# Substitutions in a minibinder against a PqqD family peptide chaperone

The target is the HPr-rel-A system PqqD family peptide chaperone from Spartinivicinus.

Target sequence: MGTFTQQQDKAINWRLADLGQLLWADWGEDTVVFNGLSADTHLLNTMSLDVLLLLAKKPMSAEQLIMSLANQWQQPSEQIAKPISSLIHNLDCLGLIEPEFT

Starting minibinder: SRERKREIATFEYDQSEKVFNHLKGKVPEDSPLIIRFRELFSEVDSILSKEELSDSDLDSLKSKLLEMKHILEEIAAN

Folding the sequences together gives this model.
């Protein structure tokens, strides 16, 4: 029974999904629009855009995303932790991000 | 803000390249769609390489990135 570290169990890295996603932001609006290659279109808020922009730079865990966004938005991390966790779940369900296991 | 628009344009530019690399094998390399996409990609790269972007540069980026999106949608439909 090896020690499961936060890195292995609690610090799953998220990354942008590689295929079939055309992501376009509405410049200057609170809405992000993306269009899947299957012609699916989804409306996303600016918080979702900020998560996607961070993940475009490198894969990040939920904790890293929360810390980075807390700094960027000048908000306490505990105040944004639940909204960001829900947002990560939604982005994963939409196929825009995926866990990095390999 | 101008810095945020540049960041969004860079994001769309990078995403367009990934999608293009996935799709380009679906049409011949001499397809007008491939040729036009590569021209736009180079033009966007040139604009994004500038130290400072004007409002005109940002408008050009938005227009070119949108045209690139439509080209990718057309390739995907083939």
């Amino acid at each position: 029974m090896g020690t499961f570290t936060q890195q292995q169990d609690k610090a799953i890295n998220w990354r942008l999904a590689d295929l079939g996603q055309l992501l376009w932001a509405d410049w200057g609006e609170d809405t992000v629009v993306f269009n899947g290659l299957s012609a699916d279109t989804h409306l996303l808020n600016t918080m979702s855009l900020d998560v996607l922009l961070l993940l475009a730079k490198k894969p990040m865990s939920a904790e890293q995303l929360i810390m980075s966004l807390a700094n960027q938005w000048q908000q306490p991390s505990e105040q944004i932790a639940k909204p960001i966790s829900s947002l990560i779940h939604n982005l994963d369900c939409l196929g825009l991000i995926e866990p990095e296991f390999t | 803000s101008r810095e945020r628009k540049r960041e969004i344009a860079t994001f769309e530019y990078d995403q367009s390249e990934k999608v293009f690399n996935h799709l380009k094998g679906k049409v011949p390399e001499d397809s007008p769609l491939i040729i036009r996409f590569r021209e736009l990609f180079s033009e966007v790269d040139s604009i994004l390489s500038k130290e400072e972007l004007s409002d005109s540069d940002l408008d050009s980026l938005k227009s070119k990135l949108l045209e690139m999106k439509h080209i990718l949608e057309e390739i995907a439909a083939n």

Nothing here is measured: the structures and every effect on binding are a prediction model's estimates, presumably reasonable ones.

## Mutant 1: K5F and Q15M

With K5F and Q15M, the mutant ranks lower than the starting design. In the binder's first helix, Lys5 rests against target Trp27, and Gln15 grazes target Leu16 and Leu23. Both replacements are hydrophobic and might seem to suit such neighbours, but the model cannot place the mutant reliably, so neither substitution can be singled out.

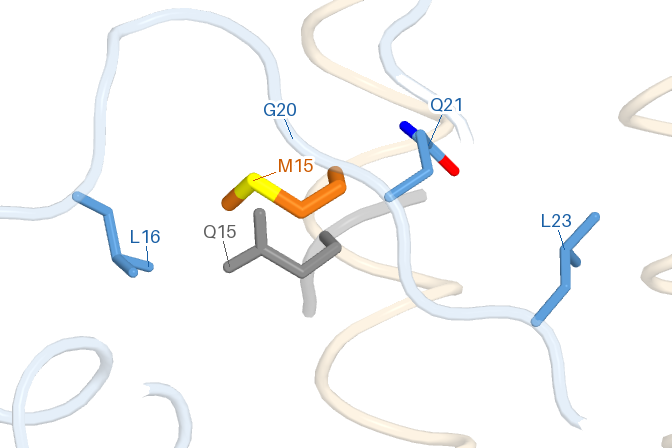
Q15M is shown with target Leu16, Gly20, Gln21 and Leu23, with the old side chain gray, the new one orange and target residues blue. Dashes in these pictures mark polar contacts in a single prediction; the text counts only contacts that most of the models share.

## Mutant 2: E7L and I8R

The predicted effect of E7L with I8R is negative. Binder Glu7 forms a salt bridge with target Lys57, while Ile8 sits against target Ala25, Trp27 and Leu49. No dependable binding mode emerges, plausibly because the pair removes a matched charge and puts a new one on a hydrophobic patch.

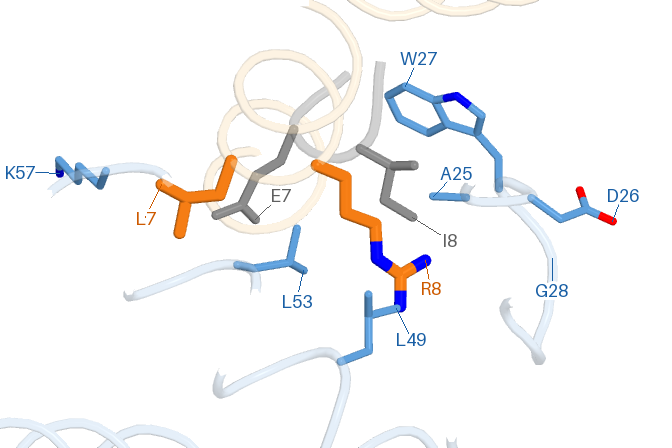
I8R and E7L are shown with target Ala25, Trp27, Leu49, Leu53 and Lys57.

## Mutant 3: K5V, I8W, S16Y and L58V

Combining K5V, I8W, S16Y and L58V gives a lower rank. Binder Lys5, Ile8 and, from the third helix, Leu58 all touch target Trp27, while Ser16 skims target Trp24. The mutant's placement is uncertain. Tryptophan may be too bulky at position 8, though the other substitutions could equally be responsible.

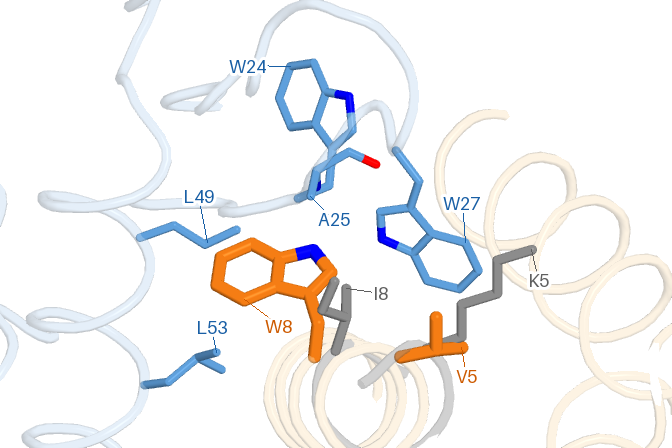
I8W and K5V are shown with target Trp24, Ala25, Trp27 and Leu49.

## Mutant 4: R4A, E12R, L65R and K69E

The mutant carrying R4A, E12R, L65R and K69E ranks below the incumbent. Binder Arg4 pairs with target Asp50, and Glu12 hydrogen-bonds to target Trp27 and the backbone of Ala25. Binder Glu12 and Lys69 also lie against target Trp24, which Leu65 brushes. Changing so many charges may disrupt this arrangement, but the predicted complex is too doubtful to show how.

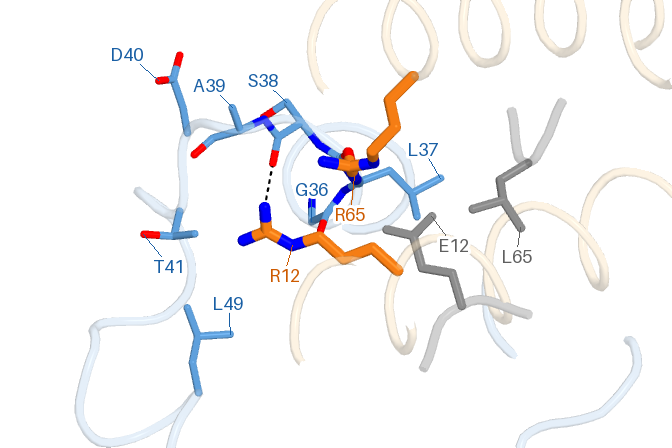
E12R and L65R are shown with target Leu37, Ser38, Ala39, Asp40 and Leu49.

## Mutant 5: F11W and V19I

For F11W and V19I, the predicted effect is negative. Binder Phe11 lies between target Leu23, on a strand, and Leu53 and Ala56, on a helix; Val19 meets target Leu22. Both substitutions add bulk, and the model finds no convincing fit. Crowding at position 11 is one possible cause.

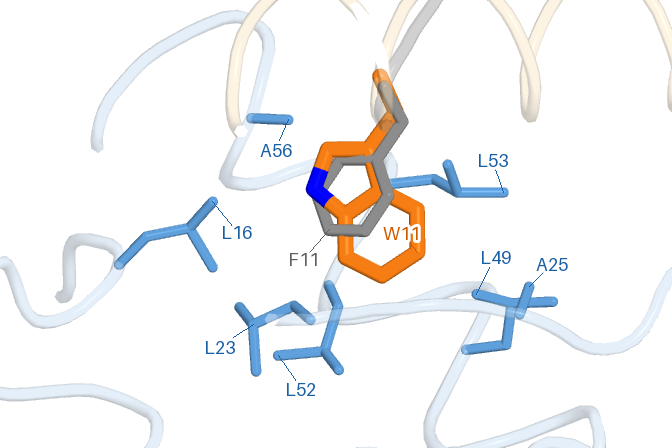
F11W is shown with target Leu23, Leu52, Leu53 and Ala56.

## Mutant 6: E7L, F11Y, E12R and L58E

Together, E7L, F11Y, E12R and L58E rank lower, so the starting design remains the incumbent. The binder gives up the glutamates that engage target Lys57, Ala25 and Trp27. It also adds a hydroxyl to the ring facing target Leu23 and Leu53, and a charge where Leu58 meets target Trp27. Any of these could be costly, and no reliable structure separates them.

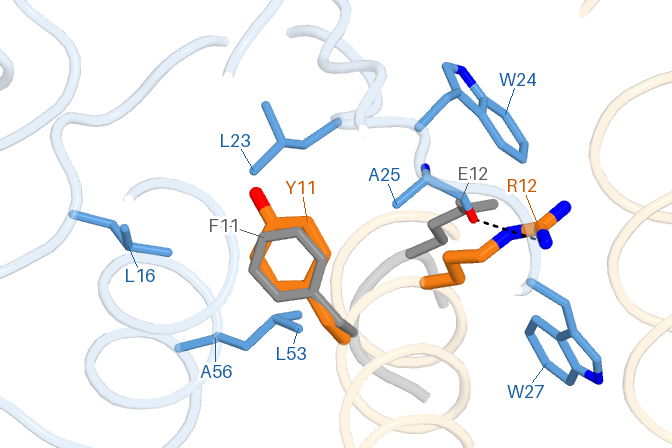
E12R and F11Y are shown with target Leu23, Trp24, Ala25, Trp27 and Leu53.

## Mutant 7: E12N and V19W

With E12N and V19W, the mutant ranks higher and becomes the incumbent. Binder Asn12 keeps the contact with target Trp24 and the hydrogen bond to the Ala25 backbone, but loses the bond to Trp27. Where Val19 reaches only target Leu22, Trp19 also spreads over the target's Leu19–Gln21 loop and hydrogen-bonds to the Gln21 backbone.

Elsewhere, binder Phe11 gains target Ala25, and binder Lys18 bonds to the backbone of target Ala17. Broader coverage of the loop may help, although the two substitutions cannot be credited separately.

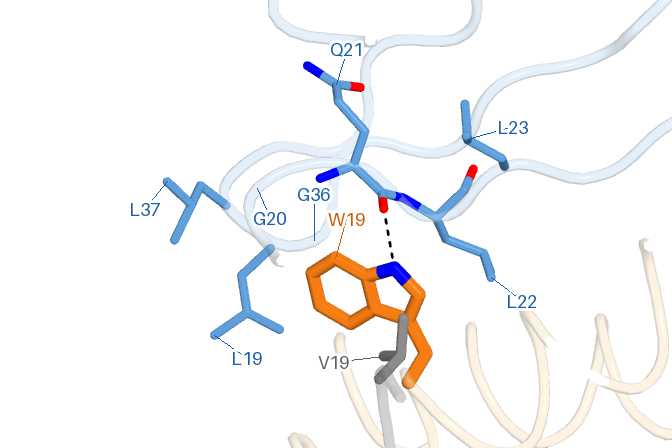
V19W is shown with target Leu19, Gly20, Gln21 and Leu22.

## Mutant 8: L58Y

The predicted effect of L58Y is neutral, and the incumbent stays. Binder Leu58 touches target Trp27, whereas Tyr58 makes no lasting contact with the target. This particular contact therefore appears dispensable.

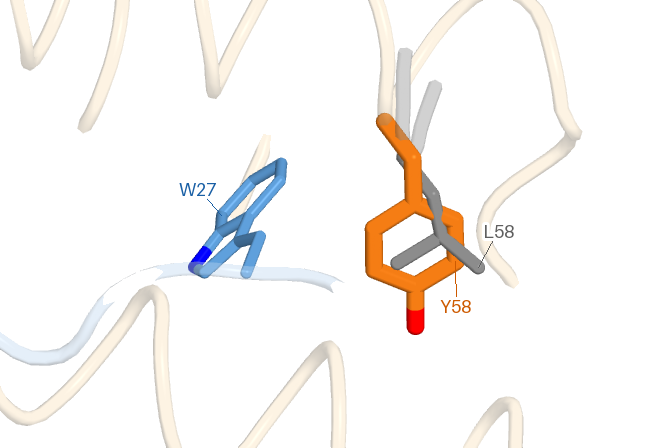
L58Y is shown with target Trp27.

## Mutant 9: R4E, A9V, F11L and L65I

The set R4E, A9V, F11L and L65I ranks far lower. Binder Arg4 becomes an acid where it pairs with target Asp50, inviting repulsion. Leu11 offers less surface than Phe11 to the hydrophobic patch around target Leu23, Leu52 and Leu53. The binder also gains β-branched residues at positions 9 and 65, near target Trp27 and Trp24. Without a trustworthy complex, these remain candidate explanations.

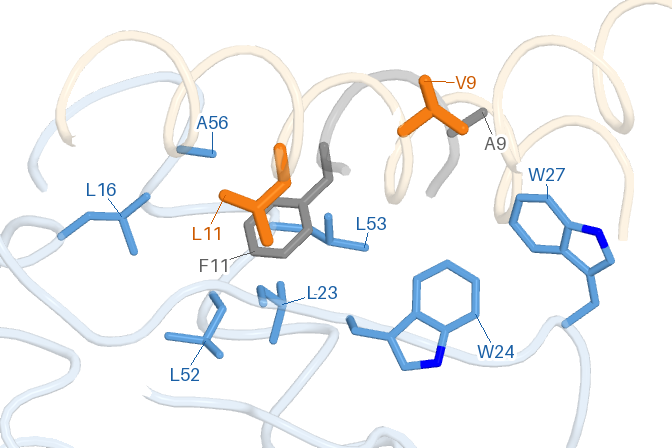
F11L and A9V are shown with target Leu23, Trp27, Leu52, Leu53 and Ala56.

## Mutant 10: N12E and W19A

N12E with W19A ranks about level with the incumbent and is not carried forward. Binder Glu12 regains its hydrogen bond to target Trp27, while Ala19 keeps only target Leu22. Binder His22 picks up target Gly20, but Ile8 and Phe11 lose target Ala25, and Lys18 loses its bond to target Ala17. Gains may offset losses; at least alongside Glu12, position 19 does not need a large ring.

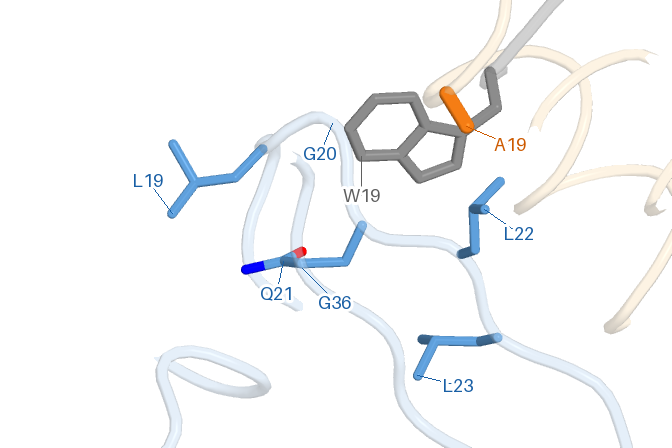
W19A is shown with target Leu19, Gly20, Gln21 and Leu22.

## Mutant 11: N12M

N12M alone leaves the rank essentially unchanged, so Asn12 stays. Binder Met12 lies against target Trp24 and Ala25 without the hydrogen bond to the Ala25 backbone. The same contacts of binder Ile8, Phe11 and Lys18 disappear as in the previous mutant. Nonpolar contact can apparently stand in for the hydrogen bond here.

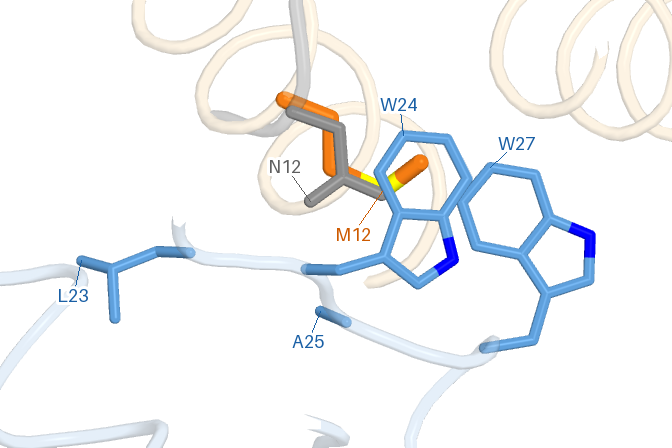
N12M is shown with target Leu23, Trp24, Ala25 and Trp27.

## Mutant 12: N12M, L58Q, K69F and L72I

When N12M is joined by L58Q, K69F and L72I, the predicted effect is strongly negative. In the incumbent's third helix, Leu58 meets target Trp27, Lys69 meets target Trp24, and Leu72 has no regular partner. The mutant cannot be positioned with confidence. Since N12M is neutral alone, the cost probably lies in the third-helix substitutions or their combination with it.

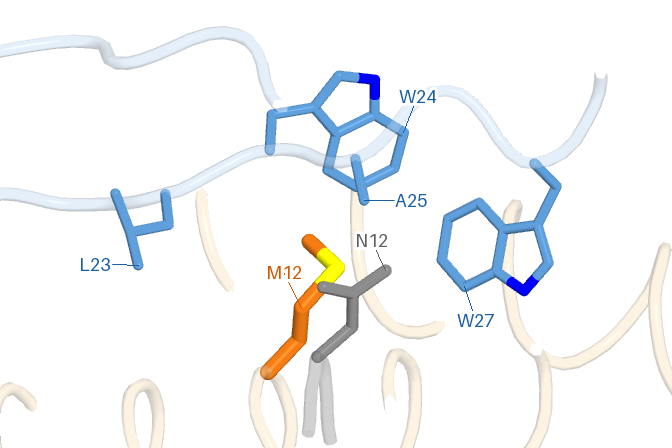
N12M is shown with target Leu23, Trp24, Ala25 and Trp27.

## Mutant 13: K5Q, K69H, L72A and N78Q

The mutant with K5Q, K69H, L72A and N78Q ranks far higher and takes over as the incumbent. Binder Gln5 still lies against target Trp27 and adds a hydrogen bond to it through its own backbone. His69 reaches target Leu22 as well as Trp24, and Ala72 lightly touches target Leu22. The binder's terminal residue 78 stays out of contact.

Binder Gln15 also bonds to the backbone of target Leu23, and Leu65 replaces Leu58 against target Trp27. A compact ring at 69 and a small residue at 72 may let the third helix sit more snugly on the target strand, but the gain belongs to the whole set.

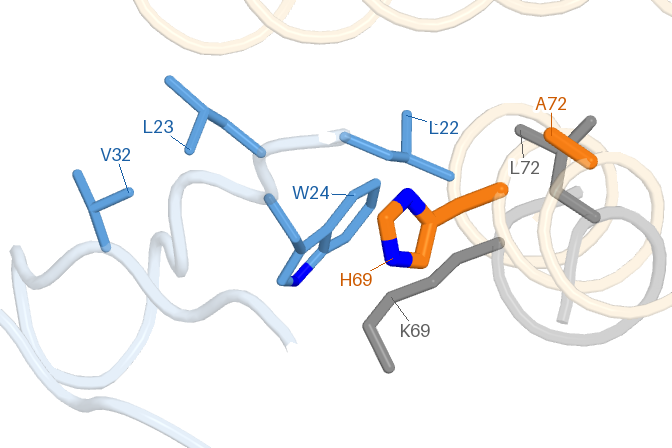
K69H and L72A are shown with target Leu22, Leu23, Trp24 and Val32.

## Mutant 14: L23Q

The predicted effect of L23Q is positive, making this the new incumbent. Binder Leu23 touches target Leu37 in the starting design, but by now neither it nor Gln23 holds a target contact, so the effect seems indirect. Neighbouring binder His22 settles against target Asp18 and hydrogen-bonds to its side chain and backbone. That may outweigh the losses: binder Gln15 no longer bonds to target Leu23, and Trp19 leaves target Gln21.

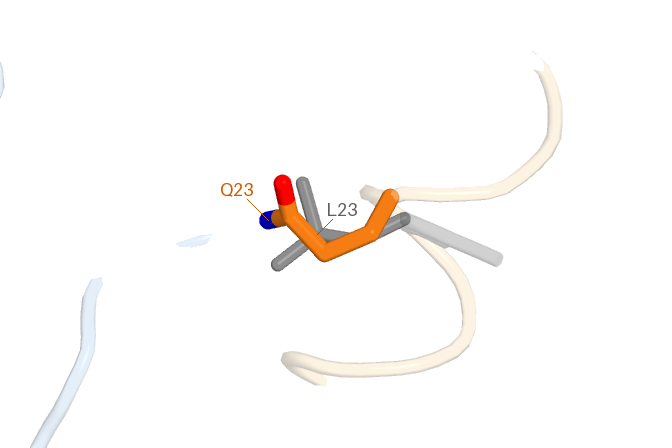
L23Q is shown with no target residue close enough to be drawn.

## Mutant 15: N12S and L66I

N12S with L66I ranks far lower. Binder Asn12 contacts target Trp24 and Ala25, whereas Ser12 turns to target Leu23 and bonds to that backbone instead. Binder position 66 touches target Trp24 either way.

The whole binder shifts, with Glu7 gaining target Leu53 and Phe11 exchanging target Ala25 for Leu16 and Ala56. The salt bridge from binder Arg4 to target Asp30 and the bond from Gln5 to target Trp27 are lost. Serine may be too short to hold the alignment, though Ile66 could contribute.

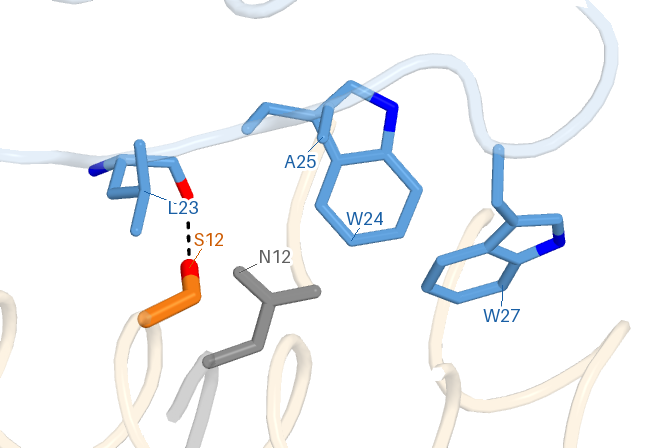
N12S is shown with target Leu23, Trp24, Ala25 and Trp27.

## Mutant 16: Q5K, N12E, H69K and A72L

Restoring starting residues through Q5K, N12E, H69K and A72L has a strongly negative predicted effect. Binder Lys5 lacks the backbone bond to target Trp27, Lys69 trades target Leu22 for Phe34, and Leu72 loses target Leu22. Binder Arg4 also parts from target Asp30.

Glu12 adds hydrogen bonds to target Trp24 and Trp27, but these and other new contacts do not compensate. Because Gln78 is retained, the result suggests that positions 5, 69 and 72 matter as a group, with Glu12 a complicating factor.

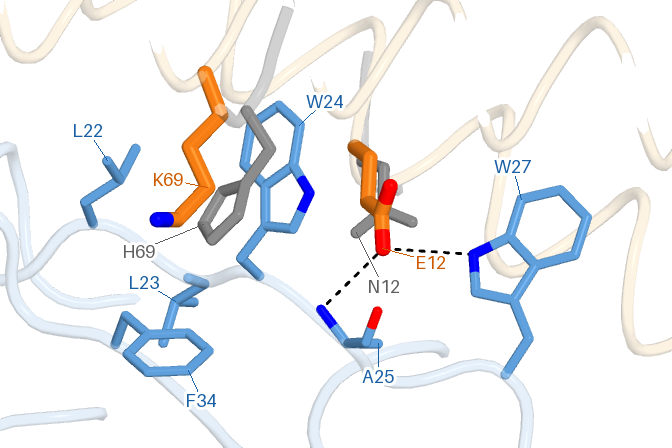
N12E and H69K are shown with target Leu22, Trp24, Ala25, Trp27 and Phe34.

## Mutant 17: Q5N

With Q5N alone, the mutant ranks far below the incumbent. Binder Asn5 is one methylene shorter, yet keeps both the contact and the backbone bond with target Trp27, so local contacts do not explain the drop. Farther along, binder Phe11 gains target Ala56 and Trp19 regains target Gln21, but Lys18 and the His22 hydrogen bonds lose hold of target Asp18. Asparagine's weaker helix propensity might subtly alter how the first helix sits.

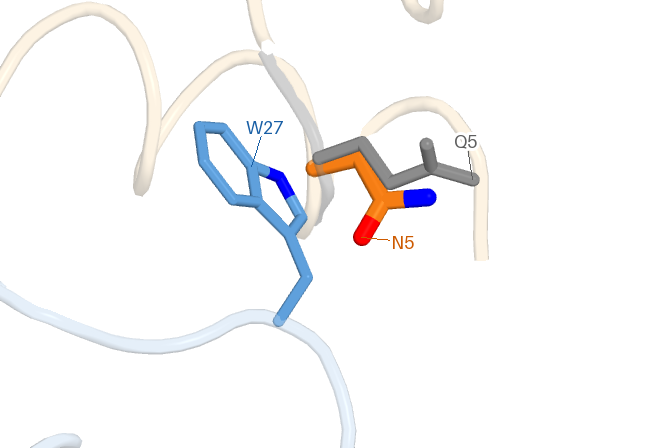
Q5N is shown with target Trp27.

## The final design

Mutant 14 is the best overall. It carries K5Q, E12N, V19W, L23Q, K69H, L72A and N78Q, ranks far higher than the start, and has a confidently predicted interface.

Final sequence: SRERQREIATFNYDQSEKWFNHQKGKVPEDSPLIIRFRELFSEVDSILSKEELSDSDLDSLKSKLLEMHHIAEEIAAQ

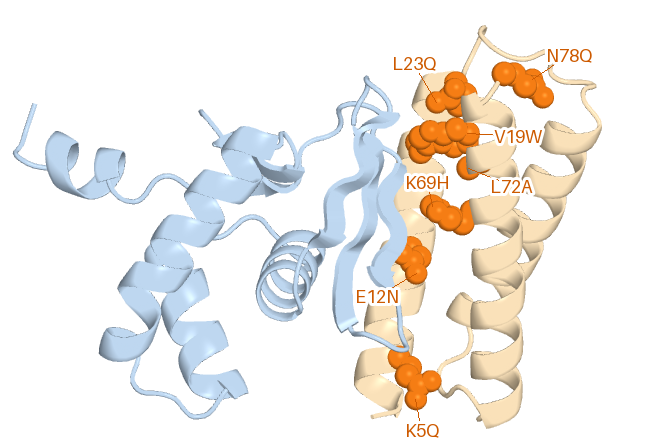
The final complex is shown with the target pale blue, the binder pale orange and side chains that differ from the start as orange spheres.

## What this target wants

The predictions favor a binder whose first and third helices cover the target from Leu22 to Trp27. Binder Ile8 and Phe11 supply hydrophobic contact between this stretch and the target helix bearing Leu49, Leu52 and Leu53. Beside them, binder Arg4 pairs with target Asp30 and Asp50, and Glu7 with target Lys57. Every mutant altering these binder positions ranks lower, though always with other substitutions present.

Against target Trp27, binder position 5 favors glutamine, clearly so over asparagine. At target Trp24 and Ala25, position 12 accepts asparagine or methionine, and glutamate in some settings. In the binder's third helix, Lys62, Leu65 and Leu66 cover the target tryptophans, while the favored His69 and small Ala72 meet target Leu22. Positions 19 and 58 allow more latitude. Glutamine is preferred to leucine at binder position 23, perhaps because it lets His22 bond to target Asp18.

The predictions discourage combinations that reverse interface charges, put charge or extra bulk on the hydrophobic patch, or pair serine at 12 with isoleucine at 66. They also caution against chasing extra hydrogen bonds at one position while loosening the contacts with target Leu22, Trp27 and Asp18.